# Designing a minibinder for a YafQ family toxin

The target is a type II toxin-antitoxin system YafQ family toxin.

Target sequence: MGRVRLSQTSQFKKDVKRQKKRGKDPDKLKAVLEILVAGKPLLREYQDHPLLGRWVGRRDCHLEPDWILIYRLAPDELHLERTGTHCDLFG

Starting binder sequence: MLTAEELFEILKDIDDKKEILRILVNQSEETIKEAKKIFLRKIKEDPEAFSGPPAYRVFSSLDNKEEILEYLKNQ

The two are predicted to dock like this:
């Protein structure tokens, strides 16, 4: 397993804090990040897919039906852009 | 011209992304934005029912007529 650099936006850090205040389980986020860092495909229920438009180059996956992770994955980098509800991110 | 509520009712059950986009390009920017608000509210109320259908992915990725037209030209 190759080493993957993990980075995050300042807004992502705020997004995580907001989800924690909403009572969301941080272990769900950690579990998805571990899969991504390992270079493994996400299971189908995560609904992982590419975004377009202003989000071109990023992907969207669902930690819960209304809890999204927006991220970018390159061979040696995992960059965390945003996380939150559909309304938080696309509203 | 459809109201945002009529547009929501038409789009919510369409499985074909291109069909959704072709309907949207014939609507005003205002109607598109208001329909997006309806989809986002429905997702908040019942995420399992409304976060999976193709219309939500359209509004997540492409949310104005310029982006929609550009996507359709490249198909």
């Amino acid at each position: 397993m190759g080493r993957v650099r993990l980075s995050q936006t300042s807004q992502f850090k705020k997004d995580v804090k907001r989800q924690k205040k909403r009572g969301k389980d941080p272990d769900k986020l950690k579990a998805v990040l571990e899969i991504l860092v390992a270079g493994k495909p996400l299971l189908r229920e995560y609904q992982d897919h590419p975004l377009l438009g202003r989000w071109v180059g990023r992907r969207d996956c669902h930690l819960e039906p209304d809890w999204i992770l927006i991220y970018r994955l390159a061979p040696d980098e995992l960059h965390l852009e945003r996380t939150g509800t559909h309304c938080d991110l696309f509203g | 011209m459809l109201t945002a509520e009529e547009l929501f009712e038409i789009l919510k059950d369409i499985d074909d992304k291109k069909e959704i986009l072709r309907i949207l390009v014939n609507q005003s920017e205002e109607t598109i934005k208001e329909a997006k608000k309806i989809f986002l509210r429905k997702i908040k109320e019942d995420p399992e029912a409304f976060s999976g259908p193709p219309a939500y992915r359209v509004f997540s990725s492409l949310d104005n007529k310029e982006e929609i037209l550009e996507y359709l030209k490249n198909q």

All structures and binding changes here are computed predictions, not measurements.

## Helix 4 and its flanking loops

Problem: What does Lys36His/Leu62Phe/Asp63His do to the predicted affinity of the starting binder, our template?

Solution: It lowers predicted affinity. In the template, Lys36 on helix 3 hydrogen-bonds to the backbone of target Phe90, while loop residues Leu62 and Asp63 meet target Leu52 and Arg54, respectively. The mutant cannot be placed reliably. Losing the Asp63 salt bridge may contribute, since histidine has no negative charge.

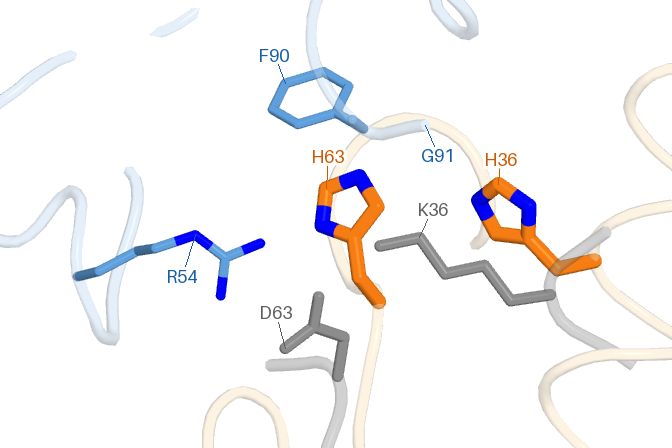
Asp63His and Lys36His near target Arg54 and Phe90, with old side chains gray, new ones orange and target residues blue. These views use one predicted model apiece and draw its polar contacts as dashes; the discussion ignores those that don't recur across predictions.

Problem: Is Ser60Ala/Ser61Thr expected to favor binding?

Solution: No, the prediction is unfavorable. On the template's helix 4, Ser60 rests against target Phe90 and Ser61 against target Leu52. Both mutations are chemically modest, but without a dependable mutant complex, the cause is unclear.

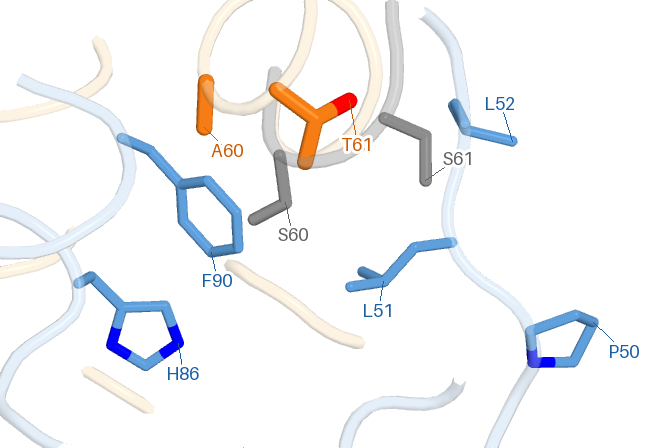
Ser61Thr and Ser60Ala beside target Leu51, Leu52 and Phe90.

Problem: Is the target predicted to be bound less tightly after Glu48Lys/Ser51Gly?

Solution: Yes, modelled binding weakens. In the loop before helix 4, binder Glu48 touches target Pro65, and Ser51 hydrogen-bonds to that proline's backbone. The mutations reverse a charge and remove a hydroxyl, but the new contacts are too uncertain to interpret.

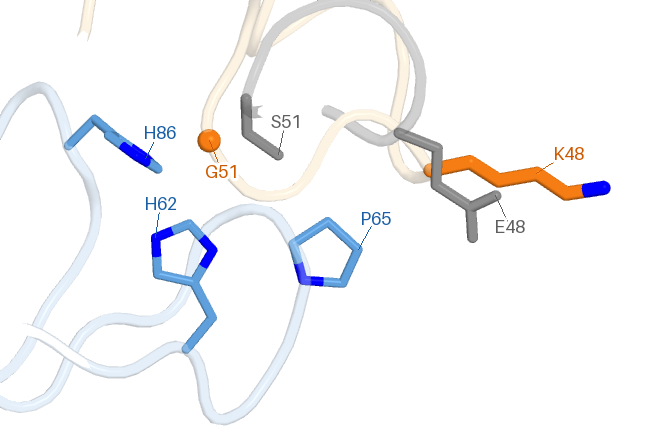
Ser51Gly and Glu48Lys overlaid on the template's pose, near target Pro65 and His86.

Problem: How does Ser51Gly/Phe59Leu change computed affinity?

Solution: The prediction is a drop. Binder Ser51 again loses its hydroxyl, while Phe59 on helix 4 has no lasting target contact to lose. No convincing pose emerges. Phe59 might support the binder's own fold, though this pair cannot establish that.

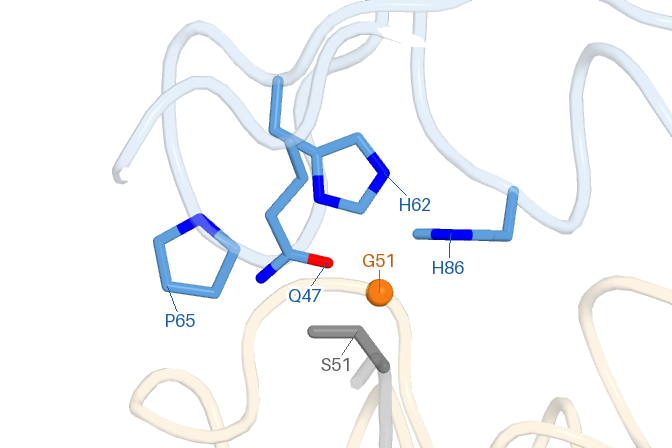
Ser51Gly superimposed on the template's pose, with target His62, Pro65 and His86.

Problem: What does Glu48Pro/Arg57Lys do to modelled affinity?

Solution: Modelled affinity falls. Arg57, on the template's helix 4, hydrogen-bonds to target Gln47 and lies against target His49. Lysine lacks arginine's broad, flat tip, and proline restricts the binder loop beside target Pro65. Either could matter, but the mutant's placement is unresolved.

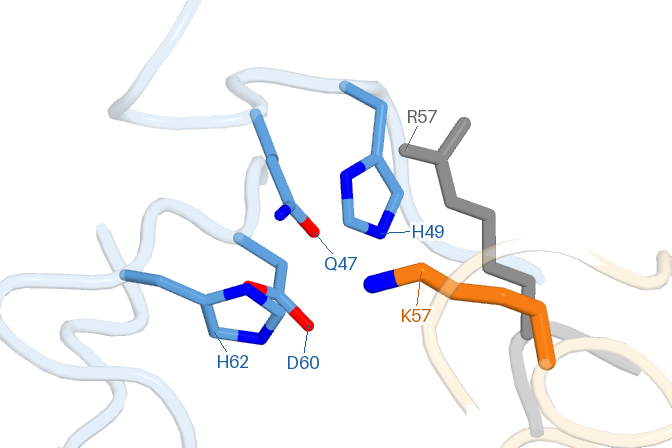
Arg57Lys beside target Gln47 and His49.

## Helix 3 and the surrounding contacts

Problem: Does Leu40Asn/Ile43Leu/Glu67Ser favor predicted binding?

Solution: No, it is computed to be unfavorable. Binder Leu40 and Ile43 pack from helix 3 against target His86, with Ile43 also reaching target Asp66. Glu67 on binder helix 5 only grazes target Gly53 and Arg54. A more polar, reshaped helix 3 may fit poorly, although there is no trustworthy pose to check.

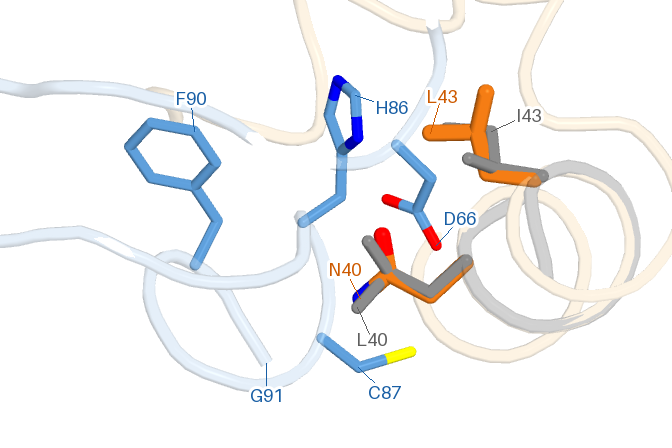
Leu40Asn and Ile43Leu laid onto the template's pose, near target Asp66 and His86.

Problem: Should we expect looser binding after Leu40Met/Glu48Leu?

Solution: Yes, looser binding is predicted. Binder Leu40 contacts target His86, and binder Glu48 contacts target Pro65. Both replacements are hydrophobic, yet the mutant finds no clear docking position, suggesting that greasiness alone is not enough.

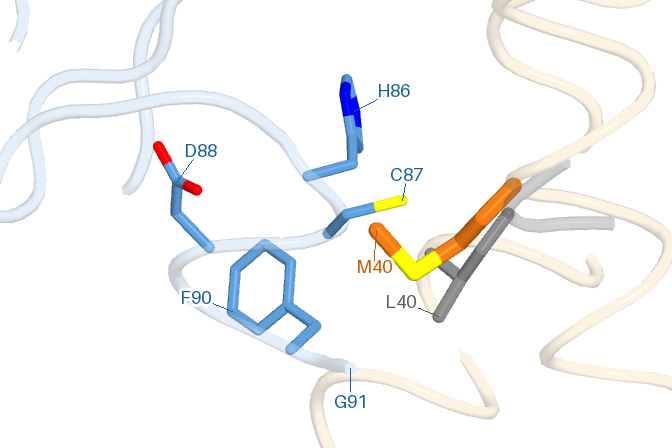
Leu40Met overlaid on the template's pose, with target His86, Cys87 and Phe90.

## Around target His86 and Phe90

Problem: How does Arg57Tyr/Ser60Met change predicted affinity?

Solution: It is expected to lower it. The binder gives up the arginine that meets target Gln47 and His49, and puts a longer side chain where Ser60 touches target Phe90. Crowding is plausible, but the new arrangement is uncertain.

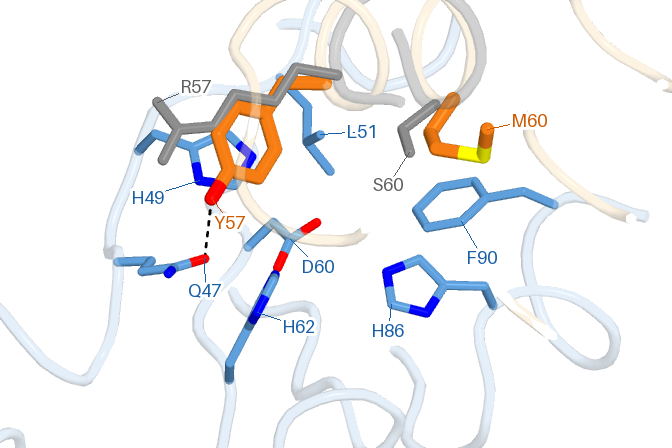
Arg57Tyr and Ser60Met with target Gln47, His49 and Phe90.

Problem: What does Lys36Thr/Asp63Glu/Tyr71Phe do to computed affinity?

Solution: Computed affinity goes down. Threonine may be too short for binder Lys36's bond to target Phe90, and glutamate lengthens the acid facing target Arg54. Binder Tyr71, which leans from helix 5 onto target Leu52, loses its hydroxyl. With no reliable pose, all remain suspects.

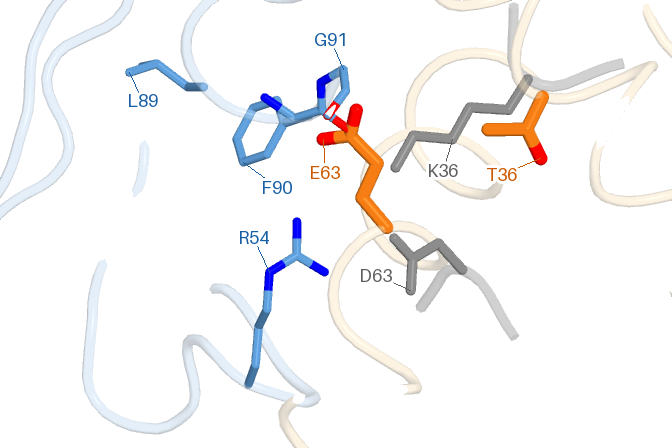
Lys36Thr and Asp63Glu superimposed on the template's pose, near target Arg54 and Phe90.

Problem: Is Ile43Val/Ser51Ile/Ser60Gln a favorable change for modelled binding?

Solution: No, it is predicted to hurt. Valine shortens the binder side chain touching target Asp66 and His86, while isoleucine and glutamine add bulk where serines meet target Pro65 and Phe90. Those sites may lack room, though the mutant's contacts cannot be established.

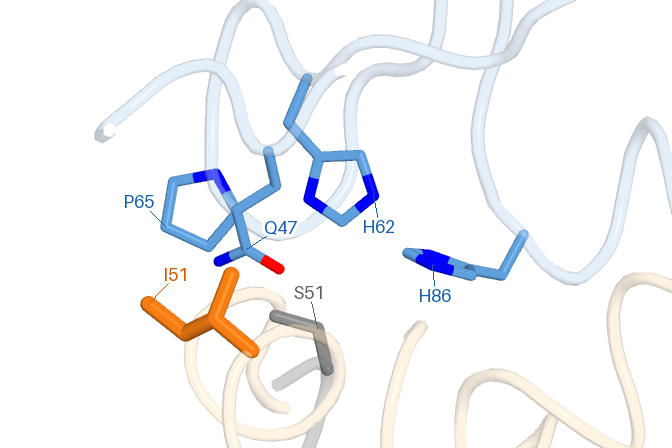
Ser51Ile laid onto the template's pose, beside target Pro65 and His86.

Problem: Is the target predicted to be held less tightly after Pro53Ser/Tyr56Phe?

Solution: No, far tighter binding is predicted, and this mutant becomes the template. On binder helix 4, Tyr56 hydrogen-bonds to target His62 and packs against target His62 and His86. Phe56 instead nestles against target His86 and Phe90, and binder Ser51 adds packing with target Pro65.

Without its hydroxyl, the ring may settle better into this aromatic patch. Binder loop position 53 makes no steady contact before or after, but replacing its proline could relax the loop, so neither mutation earns sole credit.

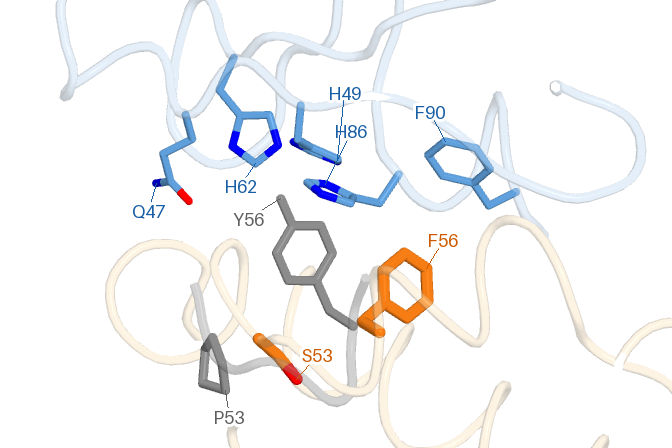
Tyr56Phe and Pro53Ser with target His62, His86 and Phe90.

Problem: How does Ser51Gly/Ser60Ala change modelled affinity?

Solution: It raises modelled affinity, and both mutations join the template. Binder Ser51's contacts with target Pro65 give way to a hydrogen bond from the Gly51 backbone to target His86. Binder Ala60 keeps serine's contact with target Phe90, and binder Ile43 regains packing against target Asp66.

Glycine may let the loop turn toward the histidine, while alanine's methyl suits a nonpolar ring. Both mutations appear in earlier losing mutants, so their value seems to depend on the surrounding sequence.

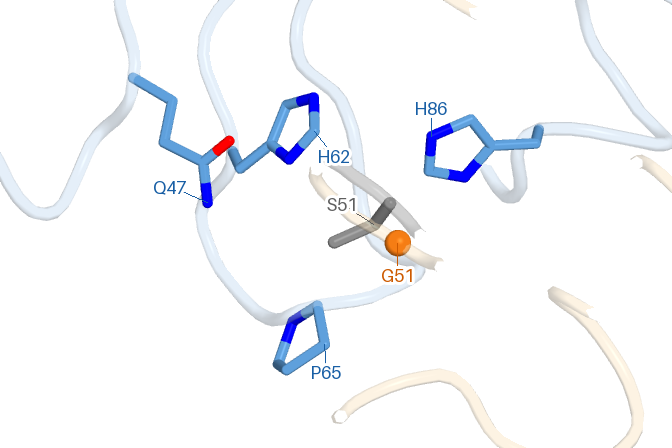
Ser51Gly near target Pro65 and His86.

## Along target Leu52 and Arg54

Problem: What does Phe56Ile/Ser61Thr/Asp63His do to predicted affinity?

Solution: Predicted affinity drops sharply. Binder Ile56 still touches target His86 but loses target Phe90. Binder Thr61 packs against target Leu51 and Leu52 without Ser61's hydrogen bond to the Leu52 backbone. Binder His63 merely rests on target Arg54, with no salt bridge. The new packing apparently cannot repay these losses.

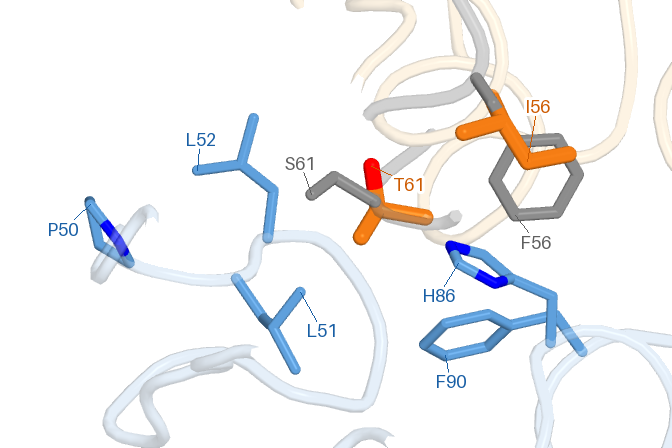
Ser61Thr and Phe56Ile with target Leu51, Leu52, His86 and Phe90.

Problem: Is Lys36Glu/Ser61Gly expected to help binding?

Solution: No, the prediction is strongly unfavorable. Binder Lys36's bond to the backbone of target Phe90 dwindles to a glancing contact, plausibly because glutamate cannot donate a hydrogen bond. Binder Gly61 bonds backbone to backbone with target Arg54, but loses serine's hydrogen bond and packing with target Leu52.

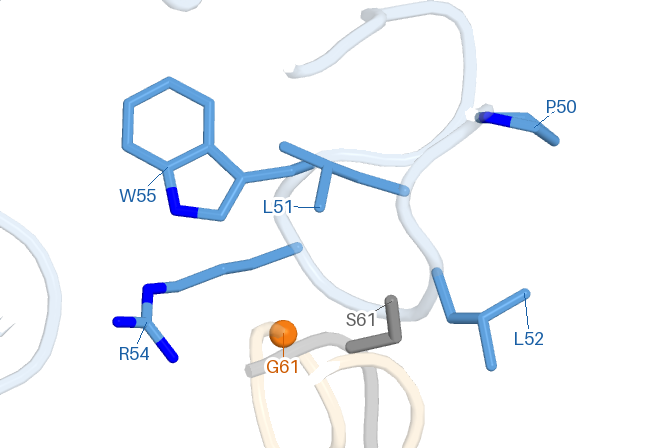
Ser61Gly beside target Leu52 and Arg54.

## From target Pro65 across to Phe90

Problem: Will modelled binding be less tight after Ile43Phe/Lys44Gly?

Solution: Yes, it is predicted to be far less tight. Binder Ile43 fits against target Asp66 and His86, while binder Lys44 only brushes that aspartate. The mutant has no credible pose. A bulky ring might crowd the site, and glycine might destabilize helix 3.

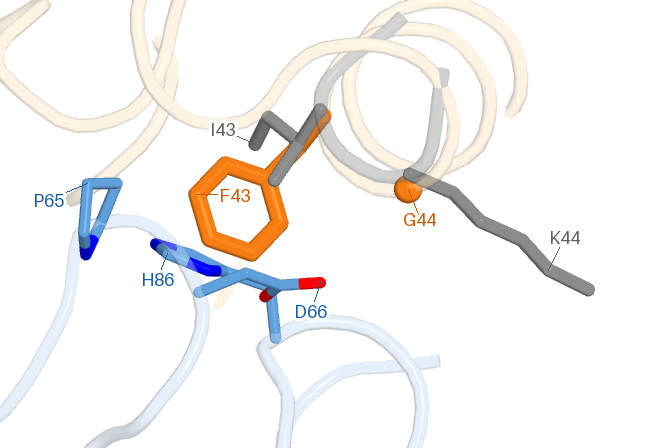
Ile43Phe and Lys44Gly overlaid on the template's pose, near target Asp66 and His86.

Problem: How does Lys18Asn/Glu48Lys/Glu66Lys change computed affinity?

Solution: Computed affinity rises, and the template takes all three mutations. Binder Glu48 hardly reaches target Pro65 in the previous template, whereas Lys48 packs against it, perhaps using its long hydrocarbon stem. Binder positions 18 and 66, on helices 2 and 5, make no steady target contact either way, but could contribute through charge or folding. Glu48Lys also appears in an earlier losing pair, so context seems to matter.

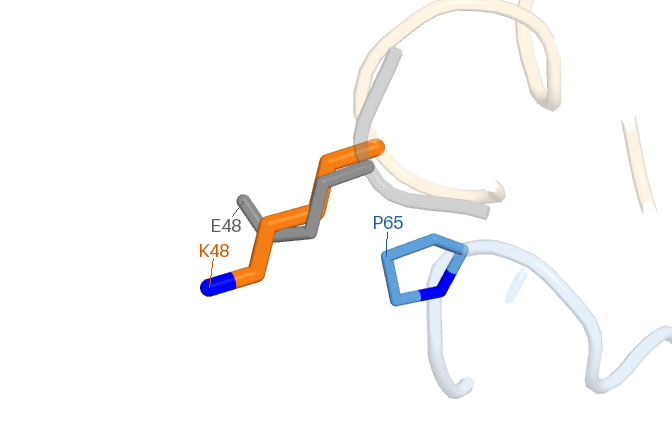
Glu48Lys beside target Pro65.

Problem: What does Phe56His/Ala60Ile do to expected affinity?

Solution: It greatly lowers predicted affinity. Binder His56 keeps its packing with target His86 and adds a hydrogen bond there, but loses target Phe90. Binder Ile60 touches target Leu51 as well as Phe90. The patch may prefer a nonpolar ring with a small neighbor, though the two effects cannot be separated.

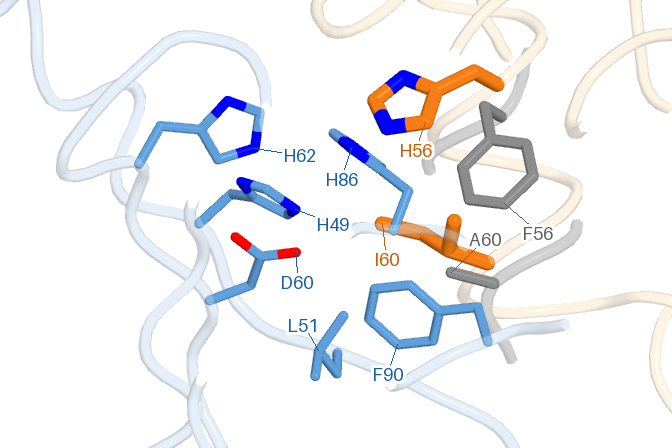
Ala60Ile and Phe56His with target Leu51, His86 and Phe90.

## What the target wants from a binder

The best design carries Lys18Asn/Glu48Lys/Ser51Gly/Pro53Ser/Tyr56Phe/Ser60Ala/Glu66Lys. It is predicted to bind far better than the starting binder, with a confidently modelled interface.

Final binder sequence: MLTAEELFEILKDIDDKNEILRILVNQSEETIKEAKKIFLRKIKEDPKAFGGSPAFRVFASLDNKKEILEYLKNQ

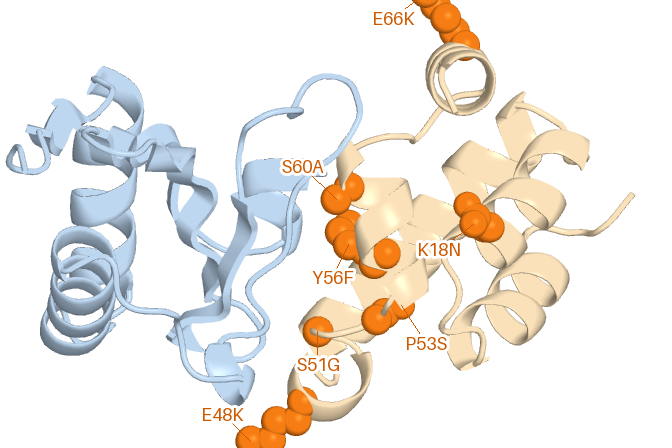
The final complex, with the target pale blue, the binder pale orange and side chains that differ from the start as orange spheres.

The predictions favor close, nonpolar packing around target His86 and Phe90. The binder supplies phenylalanine at 56 to span both rings, a small alanine at 60, and aliphatic Leu40 and Ile43 against the histidine. In the binder's loop, Pro47 and Lys48 cover target Pro65, while Gly51 offers its backbone to target His86.

Around that center, the favored design keeps its polar links: binder Lys36 to the backbone of target Phe90, binder Arg57 to target Gln47, binder Ser61 to the backbone of target Leu52, and binder Asp63 to target Arg54. Binder Leu62 and Tyr71 add packing against target Leu52.

The predictions discourage extra bulk at binder positions 43, 51 and 60, isoleucine or histidine at 56, and replacing those polar links. Every mutant combines mutations, so these preferences are best treated as a set that works together in the modelled complex.